The target was a DUF2789 domain-containing protein from Pseudomonadota.

Target sequence: MQAPFHPMSQLFSQLGLDNRPQAITRFVDEHPLPQEISIVAAPFFSYSQCEFLREGREEDSDWCELIDQLEVMLHWKALH

Starting nanobody (VHH), numbered sequentially along the chain: QVQLVESGGGLVQAGGSLRLSCAASGYTDSINRTGWYRQAPGKERELVAGIEAGDGKTYYADSVKGRFTISRDNAKNTVYLQMNSLKPEDTAVYYCAAFVYDDNIGAYWGQGTQVTVSS

A model of the two together, with the target as the first chain:
Amino acid sequence: MQAPFHPMSQLFSQLGLDNRPQAITRFVDEHPLPQEISIVAAPFFSYSQCEFLREGREEDSDWCELIDQLEVMLHWKALH
Amino acid sequence: QVQLVESGGGLVQAGGSLRLSCAASGYTDSINRTGWYRQAPGKERELVAGIEAGDGKTYYADSVKGRFTISRDNAKNTVYLQMNSLKPEDTAVYYCAAFVYDDNIGAYWGQGTQVTVSS
């Protein structure tokens, strides 16, 4: 039995954010993150959101991969 | 769901040129952005160039502006990186990344192609 895949919508739900596809896209577009700033220190997340992201990334789990993907997507939007 | 295959890397002398290709297969209609990243030994992966699928807007790192050109061939689902006036500091593994922003939101990576620029 294959380990369950967590879609990006589950990560957004855990963060307490609107997890519909268009809401996720809008969030990424509206929250550029400078490449030198880690997602776990992003200024647009609350303390508890940052703690969830930090803990999820440190565990060898499906969360780690999704968090890394979100970080890359947020960093893309900081480009001009 | 999206597979990427890079090609075109190799050994080239400084001042030379190479063209990298990133061929996409699978659910390619859902790709919103394609980018080229590079990673030199002991360094972090950095975004080098990117292209938007919709309006074709392009982006470049300052270190490659005027030397590198990203382009897309929609008929072949392939994105190219034309690298001119190569320098030894361009030596790295180059990775293609595709970004999907709809129901299957995520980033998909190729395995990389080595570019080595000798002085």
């Amino acid at each position: 039995m294959q380990a369950p895949f967590h879609p990006m919508s589950q990560l957004f739900s855990q963060l307490g954010l609107d997890n519909r596809p268009q809401a996720i896209t809008r969030f990424v577009d509206e929250h550029p993150l400078p490449q030198e700033i880690s997602i776990v220190a992003a200024p647009f997340f609350s303390y508890s959101q940052c703690e969830f992201l930090r803990e999820g990334r440190e565990e060898d789990s499906d969360w780690c991969e999704l968090i890394d993907q979100l970080e890359v997507m947020l960093h893309w939007k900081a480009l001009h | 769901q999206v597979q990427l295959v890079e090609s075109g890397g190799g050994l080239v002398q400084a001042g030379g040129s190479l063209r990298l290709s990133c061929a996409a297969s699978g659910y390619t209609d859902s790709i919103n952005r394609t980018g080229w990243y590079r990673q030199a030994p002991g360094k972090e992966r950095e975004l080098v160039a990117g292209i938007e699928a919709g309006d074709g807007k392009t982006y470049y790192a300052d270190s490659v502006k005027g030397r590198f050109t990203i382009s897309r061939d929609n008929a072949k689902n392939t994105v190219y990186l034309q690298m001119n006036s190569l320098k030894p500091e361009d030596t790295a593994v180059y990775y293609c990344a595709a970004f999907v922003y709809d129901d299957n939101i995520g980033a998909y990576w190729g395995q990389g192609t080595q570019v080595t620029v000798s002085s």

All structures and outcomes described here were computed, and none was measured in an experiment.

## Variant 1: R33M

R33M left predicted binding essentially unchanged. The starting nanobody, the first parent, could not be placed reliably on the target, and exchanging its charged CDR1 arginine for a flexible, nonpolar methionine did not help. The parent was retained.

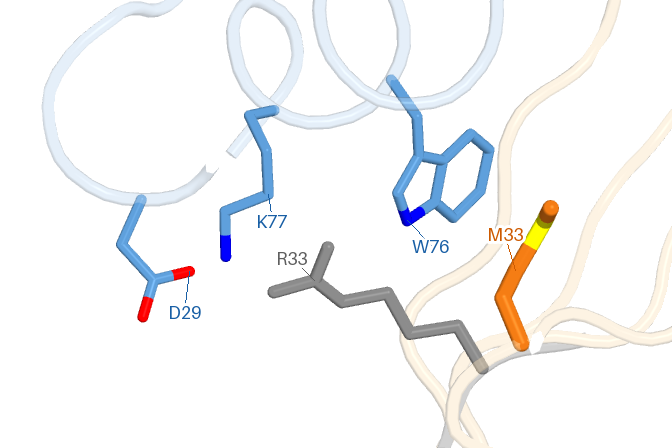
R33M near target Asp29, Trp76 and Lys77, with old side chains in gray, new ones in orange and target residues in blue throughout the close-ups. Only one of the repeated predictions is pictured each time, with dashes for its possible hydrogen bonds; the text goes by what most predictions agree on, which may be fewer bonds.

## Variant 2: R33T

R33T gave a predicted gain. The nanobody now adopted a defined pose, with Thr33 against the helical target residue Trp76. A short, branched side chain may have fitted beside the indole ring more readily than the long arginine or methionine. This variant became the parent.

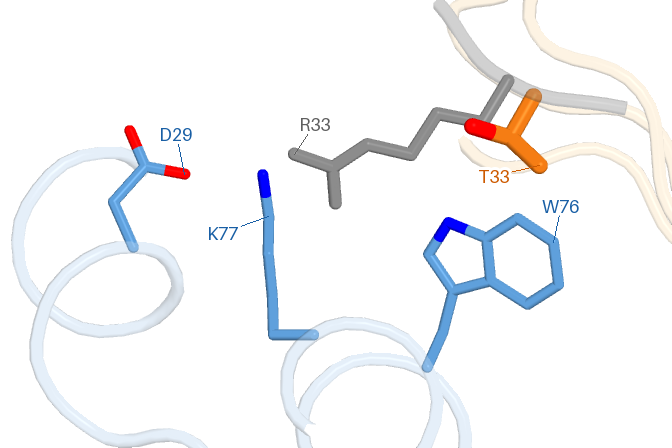
R33T beside target Asp29, Trp76 and Lys77.

## Variant 3: G106Y

G106Y was predicted to diminish binding sharply. In the parent, Gly106 of CDR3 grazed target Met8, Gln69 and Met73; with tyrosine, no reliable pose emerged. The loop probably passed too close to the target to accommodate a ring, or needed the backbone freedom of glycine. The replacement was discarded.

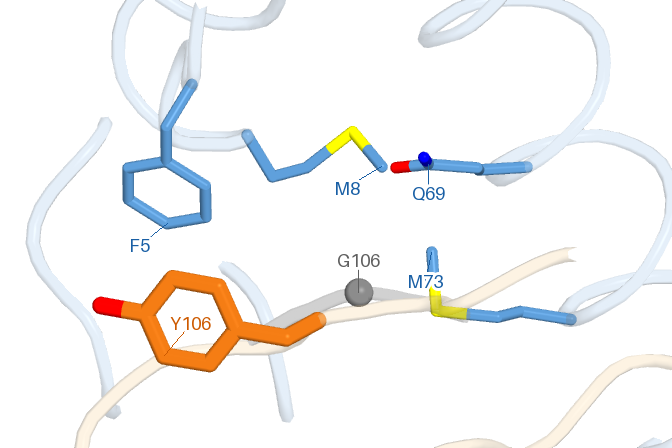
G106Y with target Phe5, Met8, Gln69 and Met73.

## Variant 4: F99L+D103G

F99L+D103G came out far ahead in the prediction and became the parent. In CDR3, Phe99 had rested against target Val72, Met73 and Trp76, and the smaller Leu99 kept Met73 and Trp76. Asp103 had brushed target Pro21, whereas Gly103 made no persistent contact.

The pose also shifted. In the binder framework, Arg45 gained a salt bridge to target Glu71 and contact with Val72, while Leu47 formed a backbone hydrogen bond to target Gln35. Binder Thr33 and Tyr59 left Trp76, and binder Tyr37 left Val72. A less bulky, more flexible CDR3 may have let the framework settle more favorably, but neither replacement was tested alone.

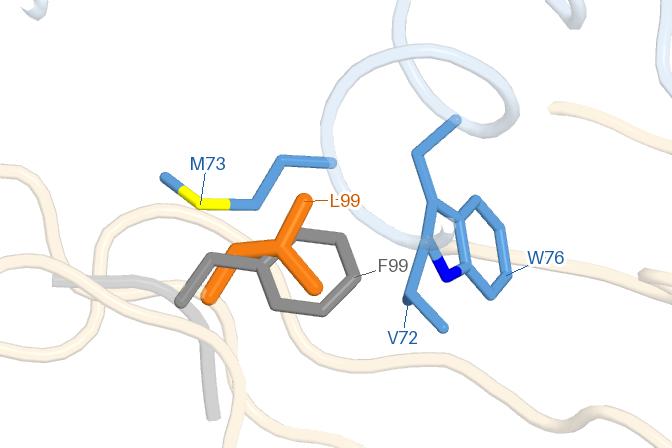
F99L against target Val72, Met73 and Trp76.

## Variant 5: Y59F+G106S

Y59F+G106S produced a large predicted loss. Tyr59 in CDR2 had lain against target loop residues Leu79 and His80, and Gly106 had skimmed Met8, Gln69 and Met73. Removing the tyrosine hydroxyl while adding a side chain at 106 left the complex without a dependable pose. This comparison could not separate the two effects, and the parent was kept.

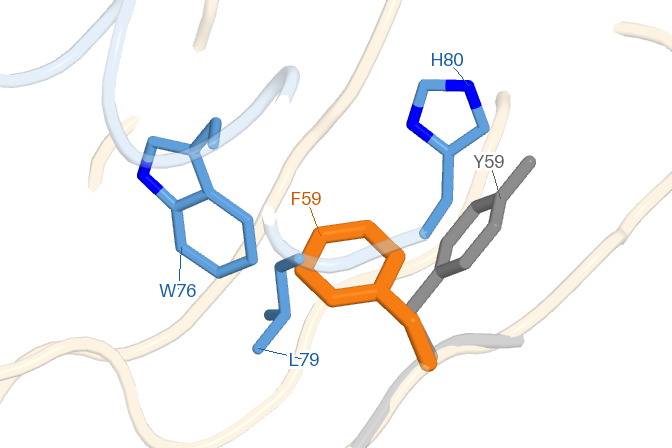
Y59F near target Trp76, Leu79 and His80, with the variant laid onto the parent's pose.

## Variant 6: G106S

G106S alone was predicted to bind far more weakly and was dropped. Serine in place of the glycine next to target Met8, Gln69 and Met73 was enough to leave the pose undefined, so Y59F was not needed to explain the previous result. Since both a small and a large side chain were unfavorable, the position appeared to need glycine's minimal size or unusual backbone angles.

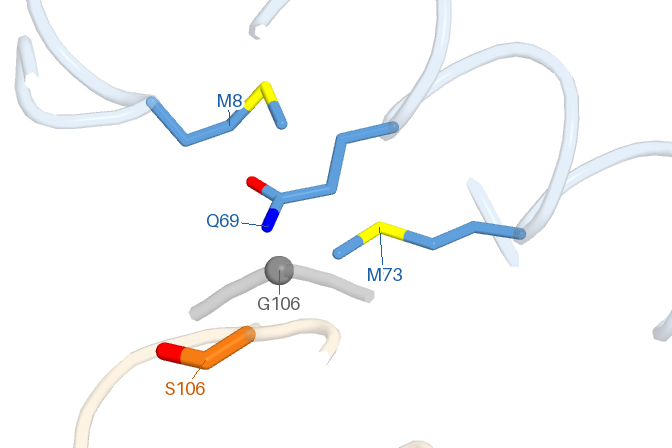
G106S near target Met8, Gln69 and Met73.

## Variant 7: T34I+Y59M

T34I+Y59M was predicted to boost binding, and both replacements were carried forward. In CDR1, Thr34 had made no lasting contact, while Ile34 lightly touched target Trp76. Met59 preserved the tyrosine's contacts with Leu79 and His80 and also reached Trp76.

Elsewhere, binder Thr33 and Ala97 came against Trp76, and binder Asn32 formed a hydrogen bond to target Lys77. Binder Tyr101 and Ile105 lost contact with target Val28 and Ile24, respectively. Fuller enclosure of the hydrophobic indole plausibly outweighed these losses, although the share of each replacement was unresolved.

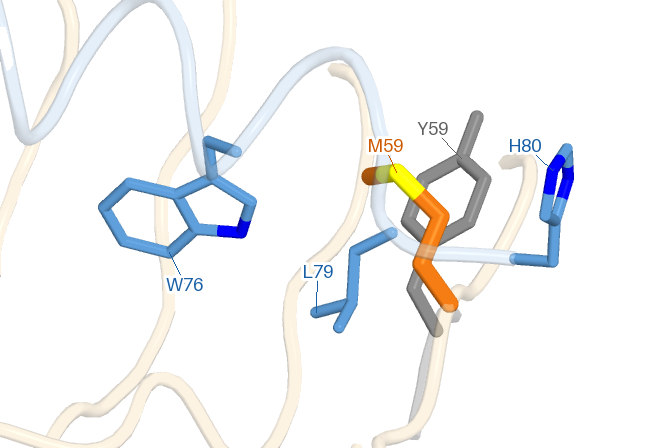
Y59M alongside target Trp76, Leu79 and His80.

## Variant 8: A97F+Y101L

A97F+Y101L came out behind in the prediction and was not kept. In CDR3, Phe97 retained the alanine's contact with target Trp76 and added Val72. Tyr101, however, had lain against target Thr25, Asp29 and Met73 and formed hydrogen bonds to Asp29 and Lys77; Leu101 offered only a backbone hydrogen bond to Thr25.

The binder also lost the Asn32 bond to Lys77, the Leu99 contact with Met73 and the Ile105 contact with Thr25. Removal of tyrosine's ring and hydroxyl was a plausible cause, though crowding by Phe97 could have contributed.

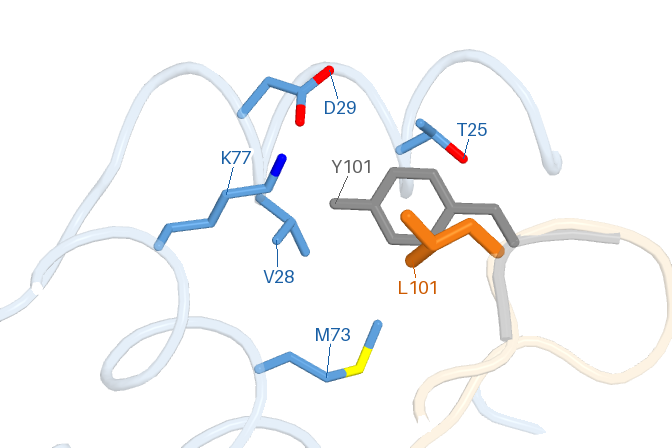
Y101L with target Thr25, Val28, Asp29, Met73 and Lys77.

## Variant 9: G50Q+A97I

For G50Q+A97I, the predicted loss was large. Gly50 in CDR2 had only grazed target Trp76, whereas Gln50 lay against it and formed hydrogen bonds to Trp76 and His80. Ile97 added Val72 to the alanine's contact with Trp76.

Binder Leu47 and Ile105 picked up target Leu79 and Ile24, but Asn32 lost Lys77, Arg45 lost Val72 and Met59 lost Leu79. The added bulk around Trp76 may have disturbed the surrounding fit more than the new contacts could repay. The parent was retained.

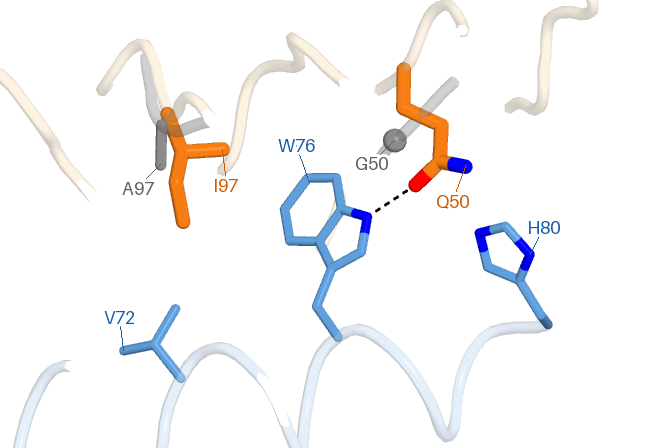
G50Q+A97I around target Val72, Trp76 and His80.

## Variant 10: L99G

L99G was predicted to weaken binding greatly and was discarded. Leu99 had covered target Met73 and Trp76, and without its side chain the nanobody could not be positioned with confidence. Glycine presumably left this hydrophobic patch unfilled and may also have loosened CDR3.

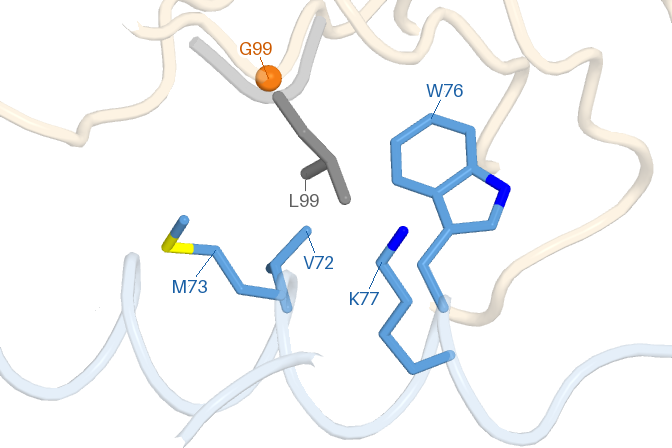
L99G near target Val72, Met73, Trp76 and Lys77, with the variant laid onto the parent's pose.

## Variant 11: T33A+Y101I

T33A+Y101I fell far behind the parent in the prediction and was set aside. Ala33 still met target Trp76, but Ile101 made no stable contact, giving up the tyrosine's interactions with Thr25, Asp29, Met73 and Lys77.

The pose moved. Binder Glu52 gained a hydrogen bond to target His80, and Ile105 reached Ile24 and Met73. Asn32 lost its bond to Lys77, and Arg45 lost its salt bridge to target Asp68, though it also escaped the like charge of target Arg57. The result again suggested that an aliphatic residue could not stand in for Tyr101, but T33A may have shared responsibility.

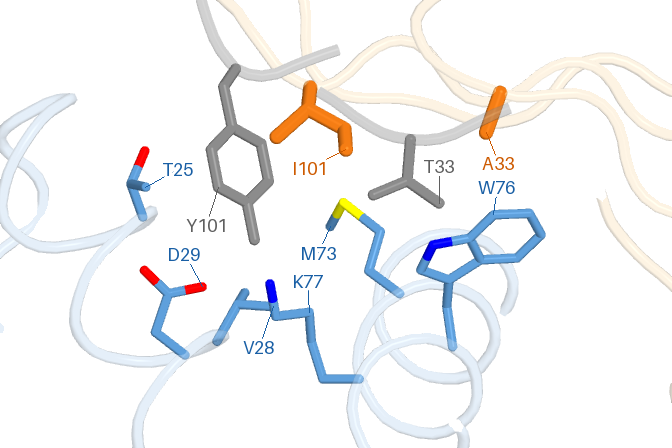
T33A+Y101I with target Thr25, Val28, Asp29, Met73, Trp76 and Lys77.

## Variant 12: T33S+L99S

T33S+L99S was predicted to bind much more weakly. Thr33 and Leu99 had both contacted target Trp76, with Leu99 also touching Met73, and the double serine variant had no well-defined pose. Small polar side chains probably covered this nonpolar surface poorly. Neither replacement was kept.

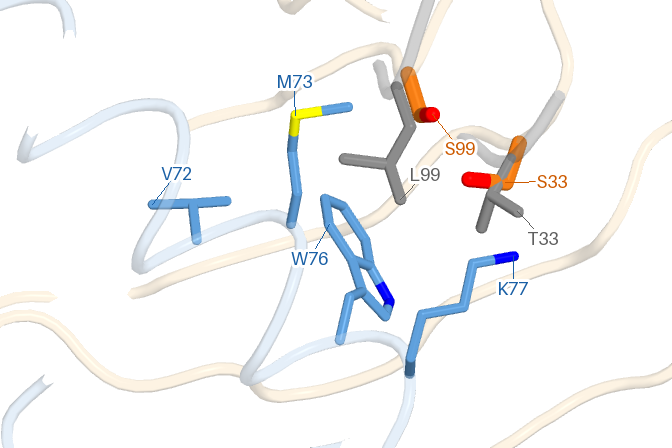
T33S+L99S near target Val72, Met73, Trp76 and Lys77, with the variant laid onto the parent's pose.

## Variant 13: T33S

On its own, T33S gave a predicted loss and was not adopted. Ser33 still touched target Trp76, and the binder gained contacts from Leu47 to Leu79 and from Ile105 to Met8 and Ile24. However, Ala97 left Trp76, and the hydrogen bonds from Asn32 to Lys77 and from Tyr101 to Asp29 disappeared.

Threonine's methyl group may have helped hold the neighboring residues in place. The milder outcome also implied that L99S had contributed to the previous variant's loss.

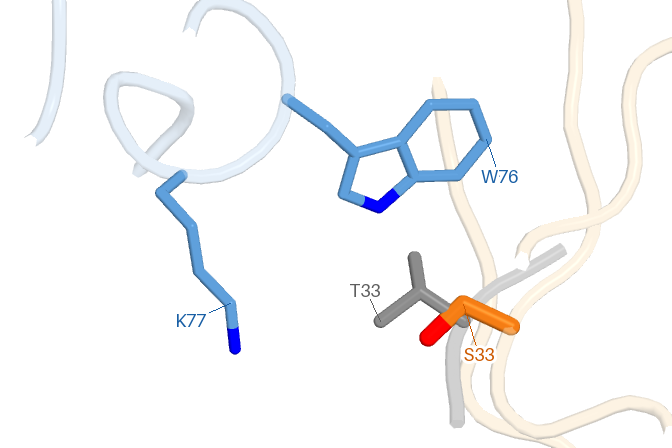
T33S beside target Trp76 and Lys77.

## Variant 14: G106S+A107G

G106S+A107G led to a steep predicted loss, leaving the parent in place. Next to Gly106, binder Ala107 had contacted target Gln69 and Val72 and formed a backbone hydrogen bond to Gln69. The variant could not be placed reliably, so a glycine one position along did not compensate for losing Gly106. Because G106S alone had disrupted an earlier parent, the effect of A107G remained unknown.

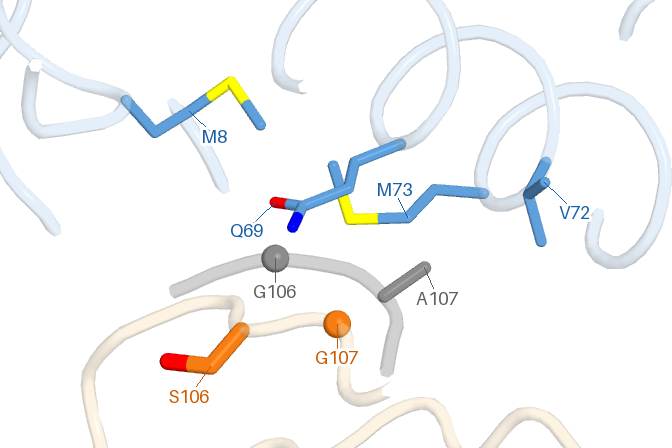
G106S+A107G near target Met8, Gln69, Val72 and Met73.

## Variant 15: N32Q+L99F

N32Q+L99F was predicted to diminish binding markedly and was rejected. Asn32 in CDR1 had formed a hydrogen bond to target Lys77, and Leu99 had rested on Met73 and Trp76; after both were enlarged, no trustworthy pose remained. The longer glutamine may have misplaced its amide, or phenylalanine may have crowded the interface. Phe99 had been compatible with an earlier pose, so any such crowding would have depended on context.

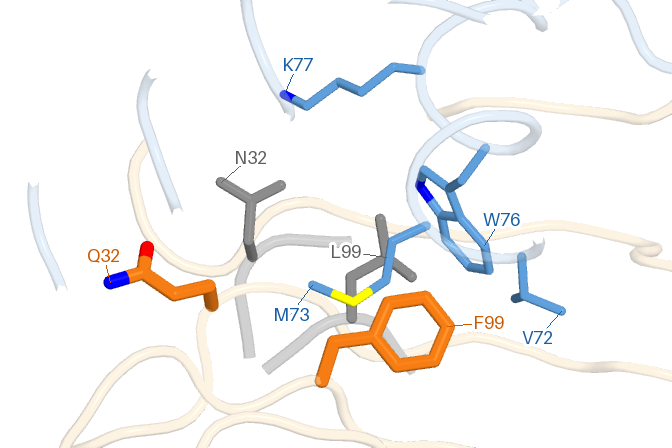
N32Q+L99F with target Val72, Met73, Trp76 and Lys77.

## Variant 16: G50A

G50A came out far behind in the prediction. Ala50 pressed against target Trp76, which glycine had just skimmed. Binder Leu47 gained Leu79 and Tyr101 gained contact with Lys77, but the Arg45 salt bridge to Asp68 was lost, as was the packing of Tyr101 with Asp29 and of Ile105 with Thr25.

Together with the Gln50 variant, this suggested that glycine left room for Trp76 and that even a methyl group could unsettle the fit. Gly50 was retained.

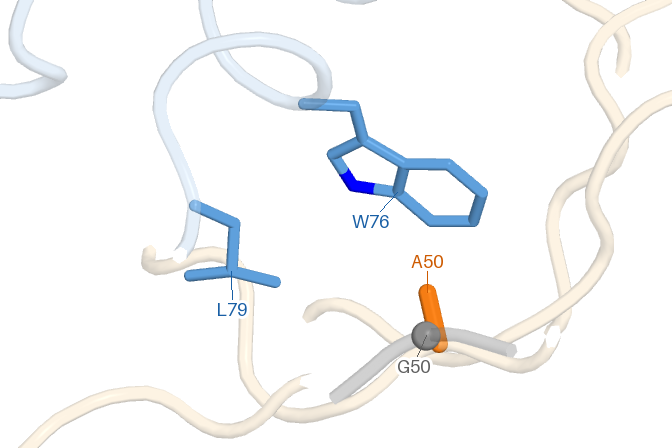
G50A beside target Trp76 and Leu79.

## Variant 17: G35V+M59F

G35V+M59F was predicted to bind more weakly and was not carried forward. In binder CDR1, Val35 turned glycine's glancing contact with target Trp76 into a firmer one, while Phe59 touched Trp76, Leu79 and His80 as methionine had.

Binder Leu47 and Ile105 gained Leu79 and Ile24, but Asn32 lost Lys77, Ala97 lost Trp76 and Leu99 lost Met73. Extra bulk near the indole may again have displaced its neighbors, though neither replacement was isolated.

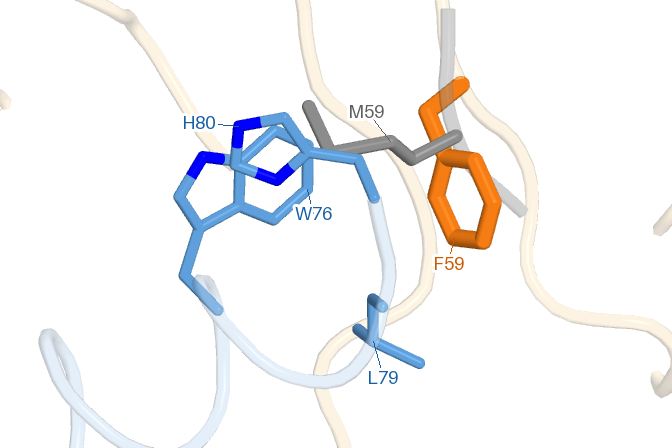
M59F against target Trp76, Leu79 and His80.

## Variant 18: A98K

A98K incurred a large predicted loss and was discarded. Neither alanine nor lysine at this CDR3 position contacted the target consistently. Binder Glu52 gained contact with Trp76 and hydrogen bonds to Trp76 and His80, while Asn32 lost its bond to Lys77 and Arg45 moved away from both its salt-bridge partner Glu71 and the like-charged Arg57. Direct contacts did not explain the outcome; the long, charged side chain may have altered the loop's conformation.

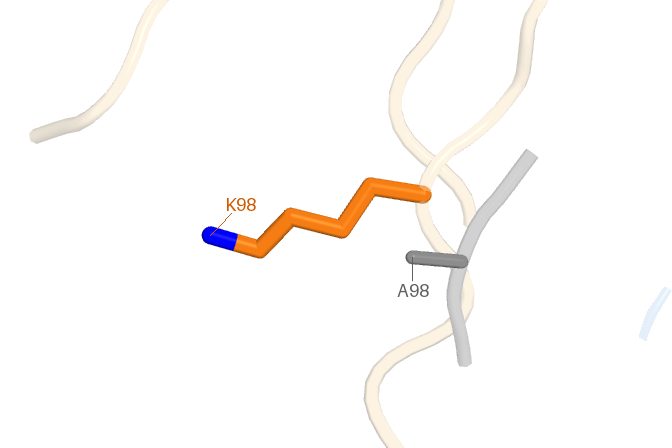
A98K, with no target residue close enough to be drawn.

## Final design and target preferences

The best design was variant 7, which carried R33T+T34I+Y59M+F99L+D103G. It was predicted to bind far more tightly than the starting nanobody and had a confidently modelled interface.

Final sequence: QVQLVESGGGLVQAGGSLRLSCAASGYTDSINTIGWYRQAPGKERELVAGIEAGDGKTMYADSVKGRFTISRDNAKNTVYLQMNSLKPEDTAVYYCAALVYDGNIGAYWGQGTQVTVSS

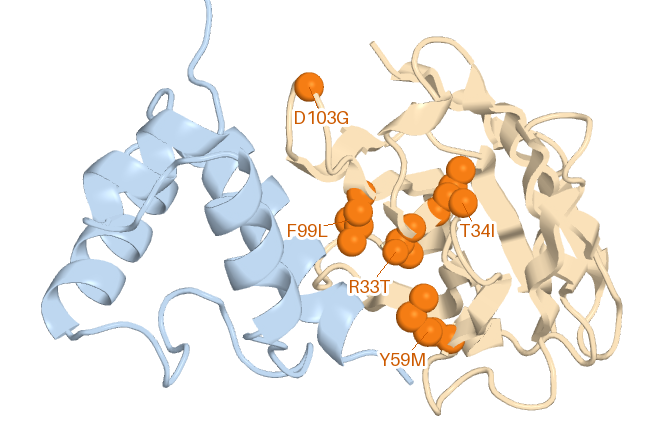
The final complex, with the target in pale blue, the binder in pale orange and side chains that differ from the start as orange spheres.

The predictions favored a close but uncrowded, largely nonpolar enclosure of target Trp76, formed by binder Thr33, Leu47, Met59, Ala97 and Leu99. Threonine was preferred at 33, and a medium-sized hydrophobic residue at 99 suited the patch shared by Met73 and Trp76. Flexible Met59, adopted together with Ile34, extended the cover to target Leu79 and His80.

Polar interactions surrounded this core. Binder Tyr101 supplied a ring for target Thr25 and Met73 along with hydrogen bonding to Asp29 and Lys77, and the short amide of Asn32 also engaged Lys77. Positively charged framework Arg45 paired with target Asp68 and Glu71 despite the nearby Arg57. Backbone hydrogen bonds linked binder Leu47, Tyr60 and Ala107 to target Gln35, His80 and Gln69, respectively, while binder Ile105 covered Pro21 and Thr25, and Trp109 met Gln69.

The predictions favored keeping glycine at binder positions 50 and 106, and disfavored serine at 33, loss of the side chain at 99 and lysine at 98. On evidence from paired replacements only, they also disfavored aliphatic residues at 101 and added bulk at 35 or 97. Further contact with Trp76 was not favored when it came at the expense of the surrounding interactions.